# Side-chain replacements in a minibinder against Natterin-3

## The starting design

The starting design was a helical minibinder of 87 residues, modelled against Natterin-3 from Mirini, or possibly one domain of that protein.

Target sequence: MAGYGWVPPSHCSGTFHWVPSNDGSVPPGAVQAGQDGDGGPLFVGRAFHQGDVIPCKVSVTHGCAYLPFGGQEVMSHNYEVLVSRHIAWQPSRDGEIPSDAIRIGQSSDGEPLYAGRVMHEGTFTPGKVHPSHKCLYIPYGGEEIRFTEYEIMILI

Starting binder sequence: EEITPEELKEELDEMMELFEELYAEAMKEETRKKVIKKLEKLRDYLKRKLEKIPKEEFEDPKVYDRAEFFLEVLEEVIEGLKELEKQ

The binder lay with its first and third helices against the target's strands and loops. On helix 1, Phe19, Glu20 and Tyr23 gathered around target Phe48, while Met27 reached target Pro20 and Asn78. On helix 3, Arg66 and Phe69 met the region around target Gln106, and Glu76 formed a salt bridge with target Arg46.

All structures and outcomes described here were computed rather than measured. Each round modified the template, meaning the best design up to that point.

## Met16Ile + Lys62Leu

With Met16Ile + Lys62Leu, predicted affinity held roughly steady, and the template was kept. Isoleucine rested on target Gly51 as methionine had, and leucine, like lysine, only grazed target Asp109 and Gly110. Such light contacts may demand little of a side chain.

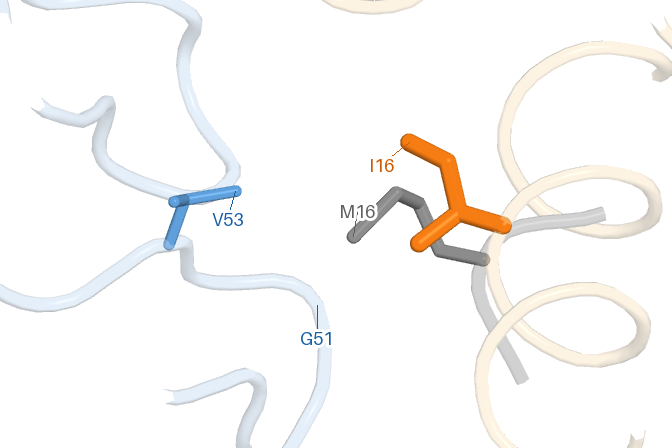
Met16Ile near target Gly51 and Val53, with the old side chain gray, the new one orange and target residues blue. In every panel, a dashed line is a polar contact in that particular model; some don't hold up in repeat predictions, and the text doesn't count them.

## Glu76Asp

Compared with the template, Glu76Asp produced much looser predicted binding. Aspartate kept the salt bridge to target Arg46 but lost contact with target His11, while binder Glu20 lost its hold on target His49, Gln50 and Gly51. Charge alone was apparently insufficient: reaching Arg46 with a shorter side chain may have strained the fit elsewhere.

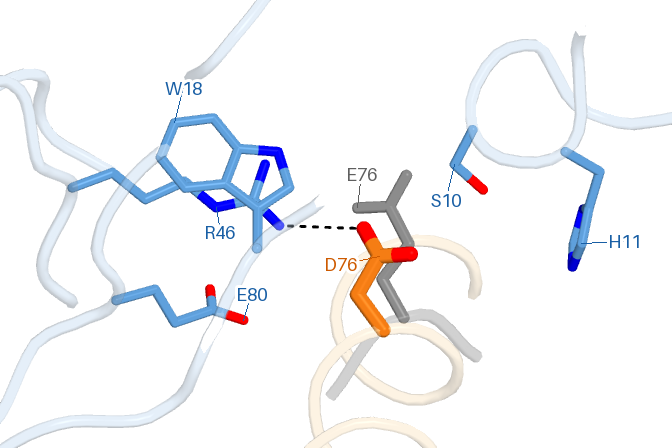
Glu76Asp with target His11, Trp18 and Arg46.

## Glu20Lys

Modelling suggested that, upon Glu20Lys, the binder lost much of its affinity, and no reliable pose emerged. Glutamate had lain against target Phe48 and His49 and hydrogen-bonded to the backbone of Gln50 and Gly51. A carboxylate can accept bonds from backbone NH groups, which lysine cannot, a likely reason for the loss.

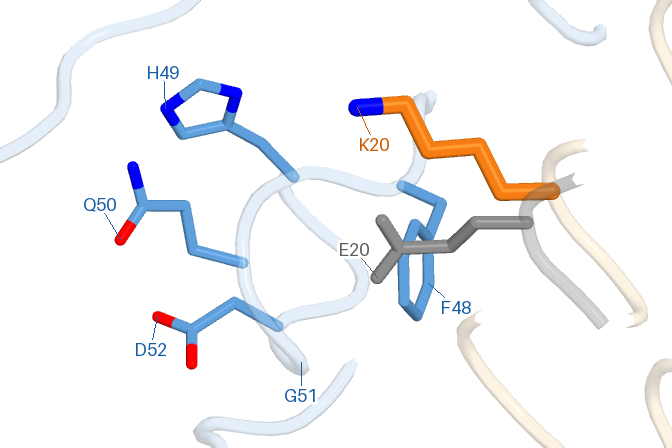
Glu20Lys with target Phe48, His49, Gln50 and Gly51.

## Glu72Gly

When the binder carried Glu72Gly, its predicted affinity fell sharply and its placement became uncertain. Glutamate had only brushed target Ser10 and His11, so the contacts did not explain the result. Glycine's flexibility may have destabilised helix 3.

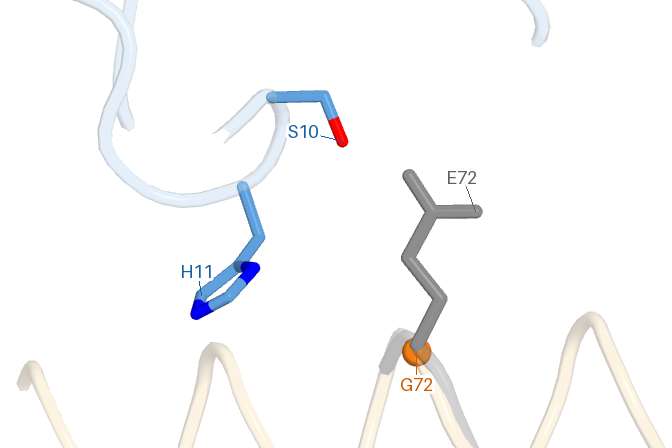
Glu72Gly, laid onto the earlier design's pose, with target Ser10 and His11.

## Phe69Thr + Gly80Ile

Phe69Thr + Gly80Ile gave far looser predicted binding than the template, with no dependable pose. Phenylalanine had covered target Val53, Arg103, Gly105 and Gln106, a surface probably too broad for threonine. Isoleucine added bulk where glycine had skimmed target Trp18 and Pro20. Either replacement could have been responsible.

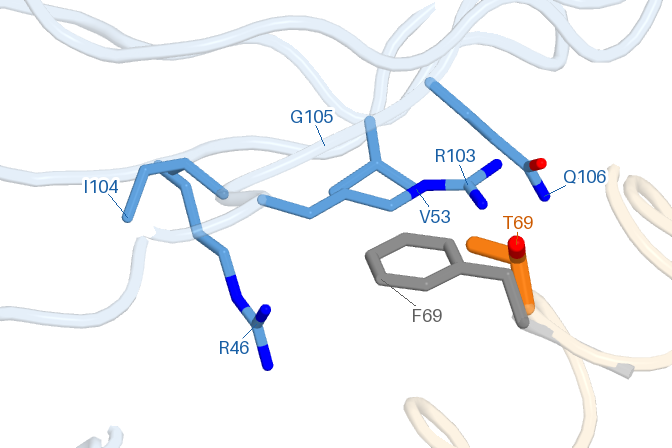
Phe69Thr, laid onto the earlier design's pose, with target Val53, Arg103, Gly105 and Gln106.

## Glu76Leu

Upon Glu76Leu, the modelled binder lost considerable affinity and could not be placed with confidence. Leucine had no charge with which to pair with target Arg46. Taken with the aspartate result, this suggested that the position needed both glutamate's charge and its reach.

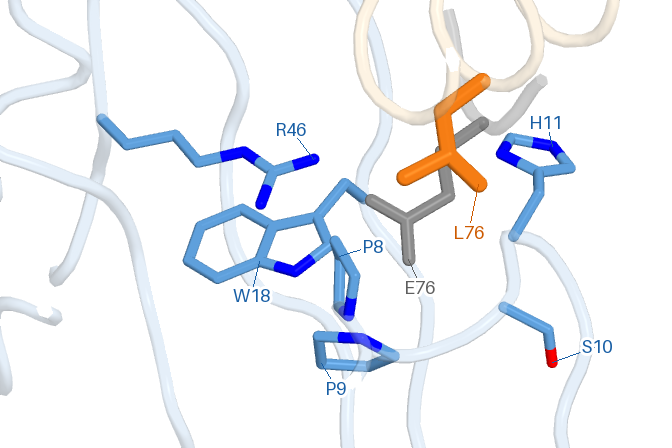
Glu76Leu with target His11, Trp18 and Arg46.

## Met27Asn

With Met27Asn in the binder, predicted affinity rose. Methionine had leaned on target Pro20 and Asn78, whereas asparagine settled against Asn22 and hydrogen-bonded to Asn78. A small amide seemed better suited to this polar patch than a long hydrophobic chain. The variant became the template.

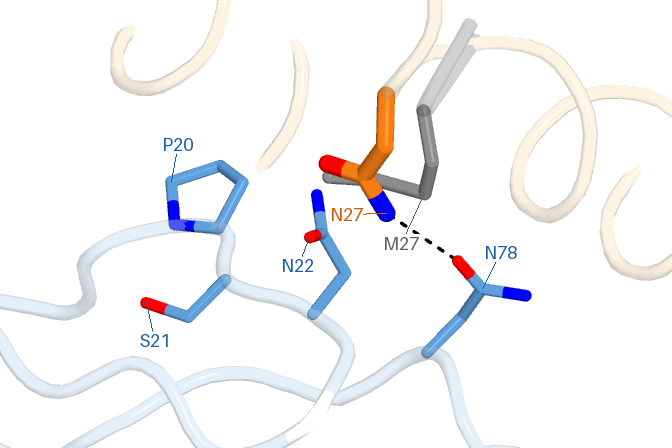
Met27Asn with target Pro20, Ser21, Asn22 and Asn78.

## Phe19Trp

Relative to the new template, Phe19Trp produced much weaker predicted binding and no trustworthy pose. Phenylalanine had packed against target Phe48. Tryptophan was aromatic too, but its larger ring system may not have fitted among the binder residues surrounding that target side chain.

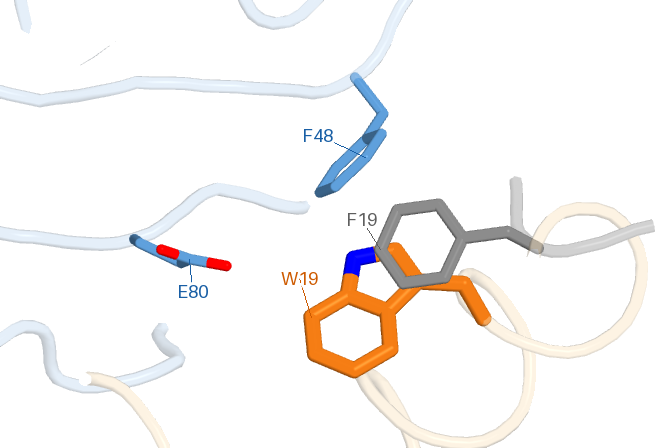
Phe19Trp with target Phe48 and Glu80.

## Phe19Asn + Arg66Ile

Modelling of Phe19Asn + Arg66Ile indicated a large loss of affinity. Asparagine scarcely reached target Phe48. Isoleucine still touched target Gln106 and Gly110 but lacked the hydrogen bonds that Arg66 had made to Gln106 and the Ser108 backbone. The binder shifted, bringing its Phe70 onto target Phe48, evidently without compensating. The two replacements' effects could not be separated.

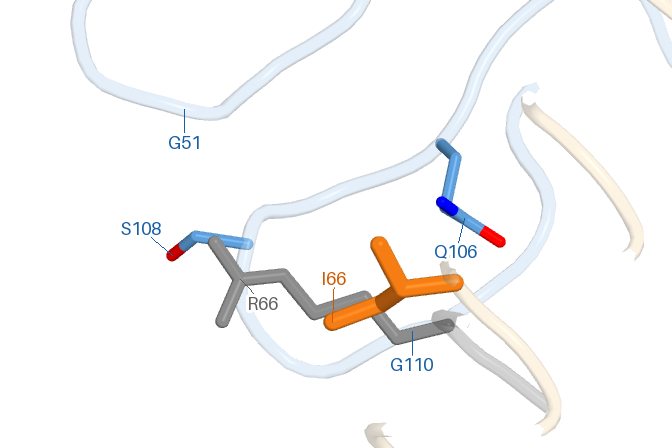
Arg66Ile with target Gln106, Ser108 and Gly110.

## Val77Thr

When the binder carried Val77Thr, its computed affinity increased. Valine had been in only marginal contact with target Pro20, Phe48 and Glu80. Threonine, similar in shape, added a hydroxyl that hydrogen-bonded to Glu80, plausibly the source of the gain. Binder Met16 also gained contact with target Phe48, and binder Phe69 with target Ile104. The replacement was carried forward.

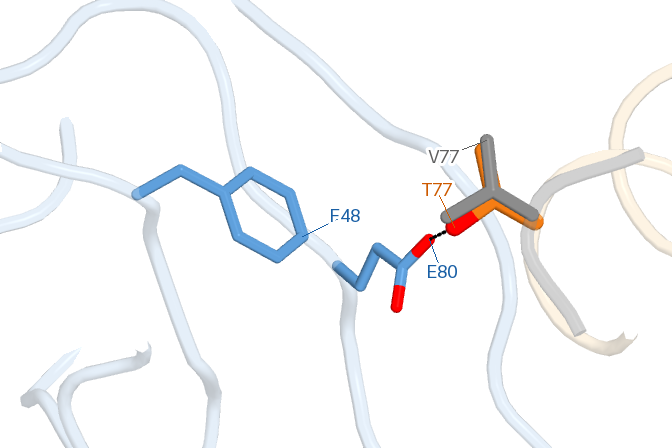
Val77Thr with target Phe48 and Glu80.

## Tyr23Phe + Asp65Asn

Against the template, Tyr23Phe + Asp65Asn produced tighter predicted binding. Phenylalanine preserved the packing on target Pro20, Phe48, Asn78, Tyr79 and Glu80 while giving up tyrosine's hydrogen bond to the Tyr79 backbone, which thus appeared dispensable. Asparagine, like aspartate, stayed at the fringe of target Arg103 and Gln106. The contacts did not explain the gain or assign it to either replacement, and both entered the template.

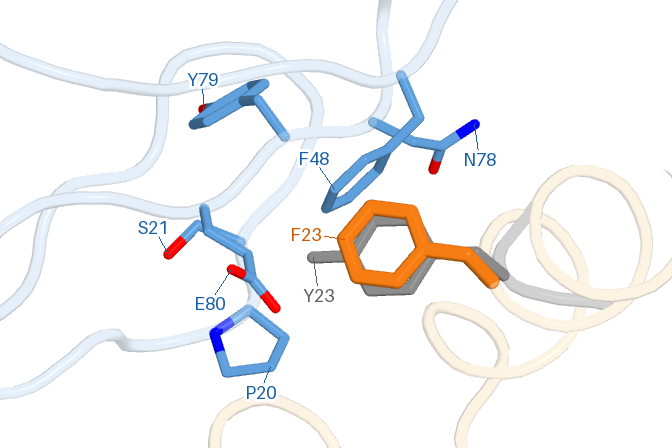
Tyr23Phe with target Pro20, Phe48, Asn78, Tyr79 and Glu80.

## Phe23Lys

Modelling suggested that Phe23Lys cost the binder much of its affinity. Lysine retained contact with target Pro20 and Glu80 but left Phe48, Asn78 and Tyr79. The binder moved, and its Glu20 lost the hydrogen bond to target Gln50. A flexible, charged chain seemed a poor substitute for a flat ring, even beside an acidic target residue.

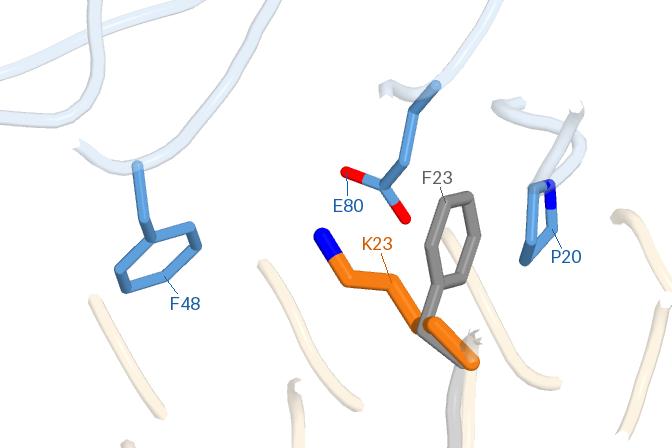
Phe23Lys, with the old binder laid onto the new pose, beside target Pro20, Phe48 and Glu80.

## Phe23Tyr + Phe69Ile

With Phe23Tyr + Phe69Ile, predicted affinity dropped steeply, and the pose was unresolved. Tyrosine had been accommodated at position 23 in earlier templates, so suspicion fell on isoleucine, which probably could not span target Val53 and Arg103 through Gln106 as the ring had. That replacement was not tested alone, however.

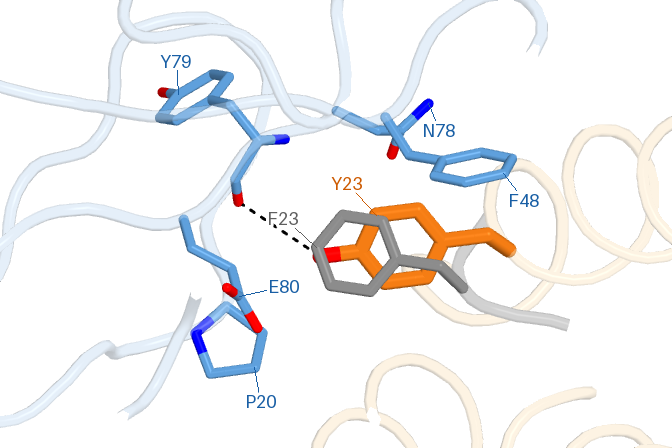
Phe23Tyr with target Pro20, Phe48, Asn78, Tyr79 and Glu80.

## Glu20Arg + Glu79Phe

Glu20Arg + Glu79Phe yielded much looser predicted binding than the template. Arginine touched target Phe48 but lost His49 and the backbone bonds to Gln50 and Gly51. Binder position 79 made no consistent target contact before or after. The loss echoed Glu20Lys, although a contribution from Glu79Phe could not be excluded.

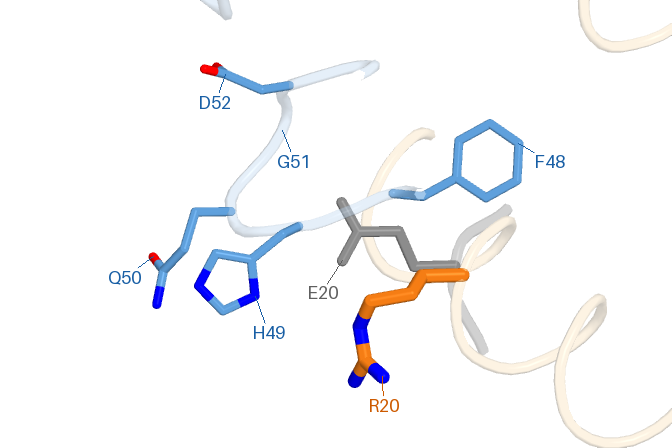
Glu20Arg with target Phe48, His49, Gln50 and Gly51.

## Phe19Leu + Glu79Gln

Upon Phe19Leu + Glu79Gln, modelled affinity declined sharply. Leucine still packed on target Phe48, and binder position 79 again lacked a stable contact. The pose nevertheless shifted, detaching binder Glu20 from target His49, Gln50 and Gly51. Phenylalanine's shape may have helped position helix 1, though the paired replacement left this uncertain.

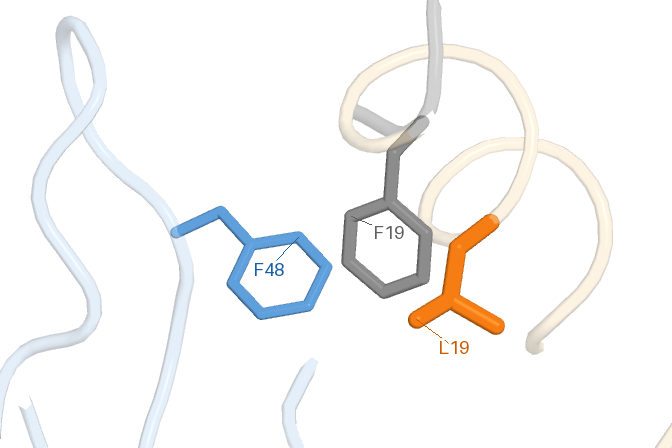
Phe19Leu with target Phe48.

## The final design and the target's preferences

The best design combined Tyr23Phe + Met27Asn + Asp65Asn + Val77Thr. Its predicted binding was far stronger than that of the starting design, and its interface was modelled with confidence.

Final binder sequence: EEITPEELKEELDEMMELFEELFAEANKEETRKKVIKKLEKLRDYLKRKLEKIPKEEFEDPKVYNRAEFFLEVLEETIEGLKELEKQ

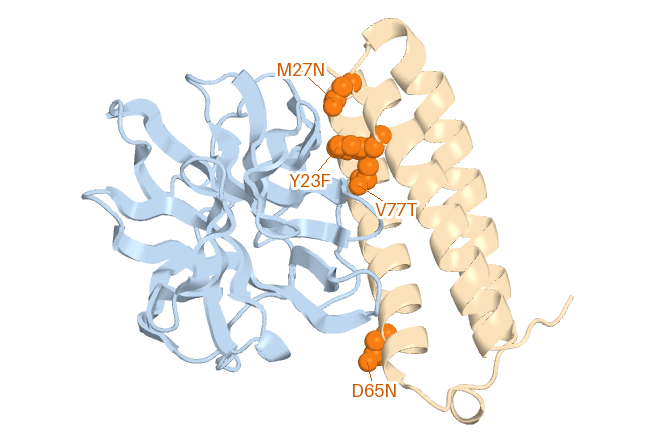
The final complex, with the target pale blue, the binder pale orange and side chains differing from the start as orange spheres.

The predictions favored aromatic packing around target Phe48, supplied by phenylalanine at binder positions 19 and 23, with tyrosine also accommodated at 23. They favored Phe69 over target Val53 and Arg103 through Gln106, and Arg66 beside target Gln106 and Ser108, although those positions were altered only in paired replacements.

Among polar contacts, they favored full-length glutamates at binder position 20, facing the target's Gln50 and Gly51 backbone, and at 76, facing target Arg46. Small neutral hydrogen-bonding side chains suited position 27, where asparagine met target Asn78, and position 77, where threonine met target Glu80.

The predictions argued against positive charge at binder positions 20 and 23, a shortened or uncharged side chain at 76, and glycine at 72. Enlarging Phe19 was also disfavored, as, less certainly, was removing the ring at 19 or 69.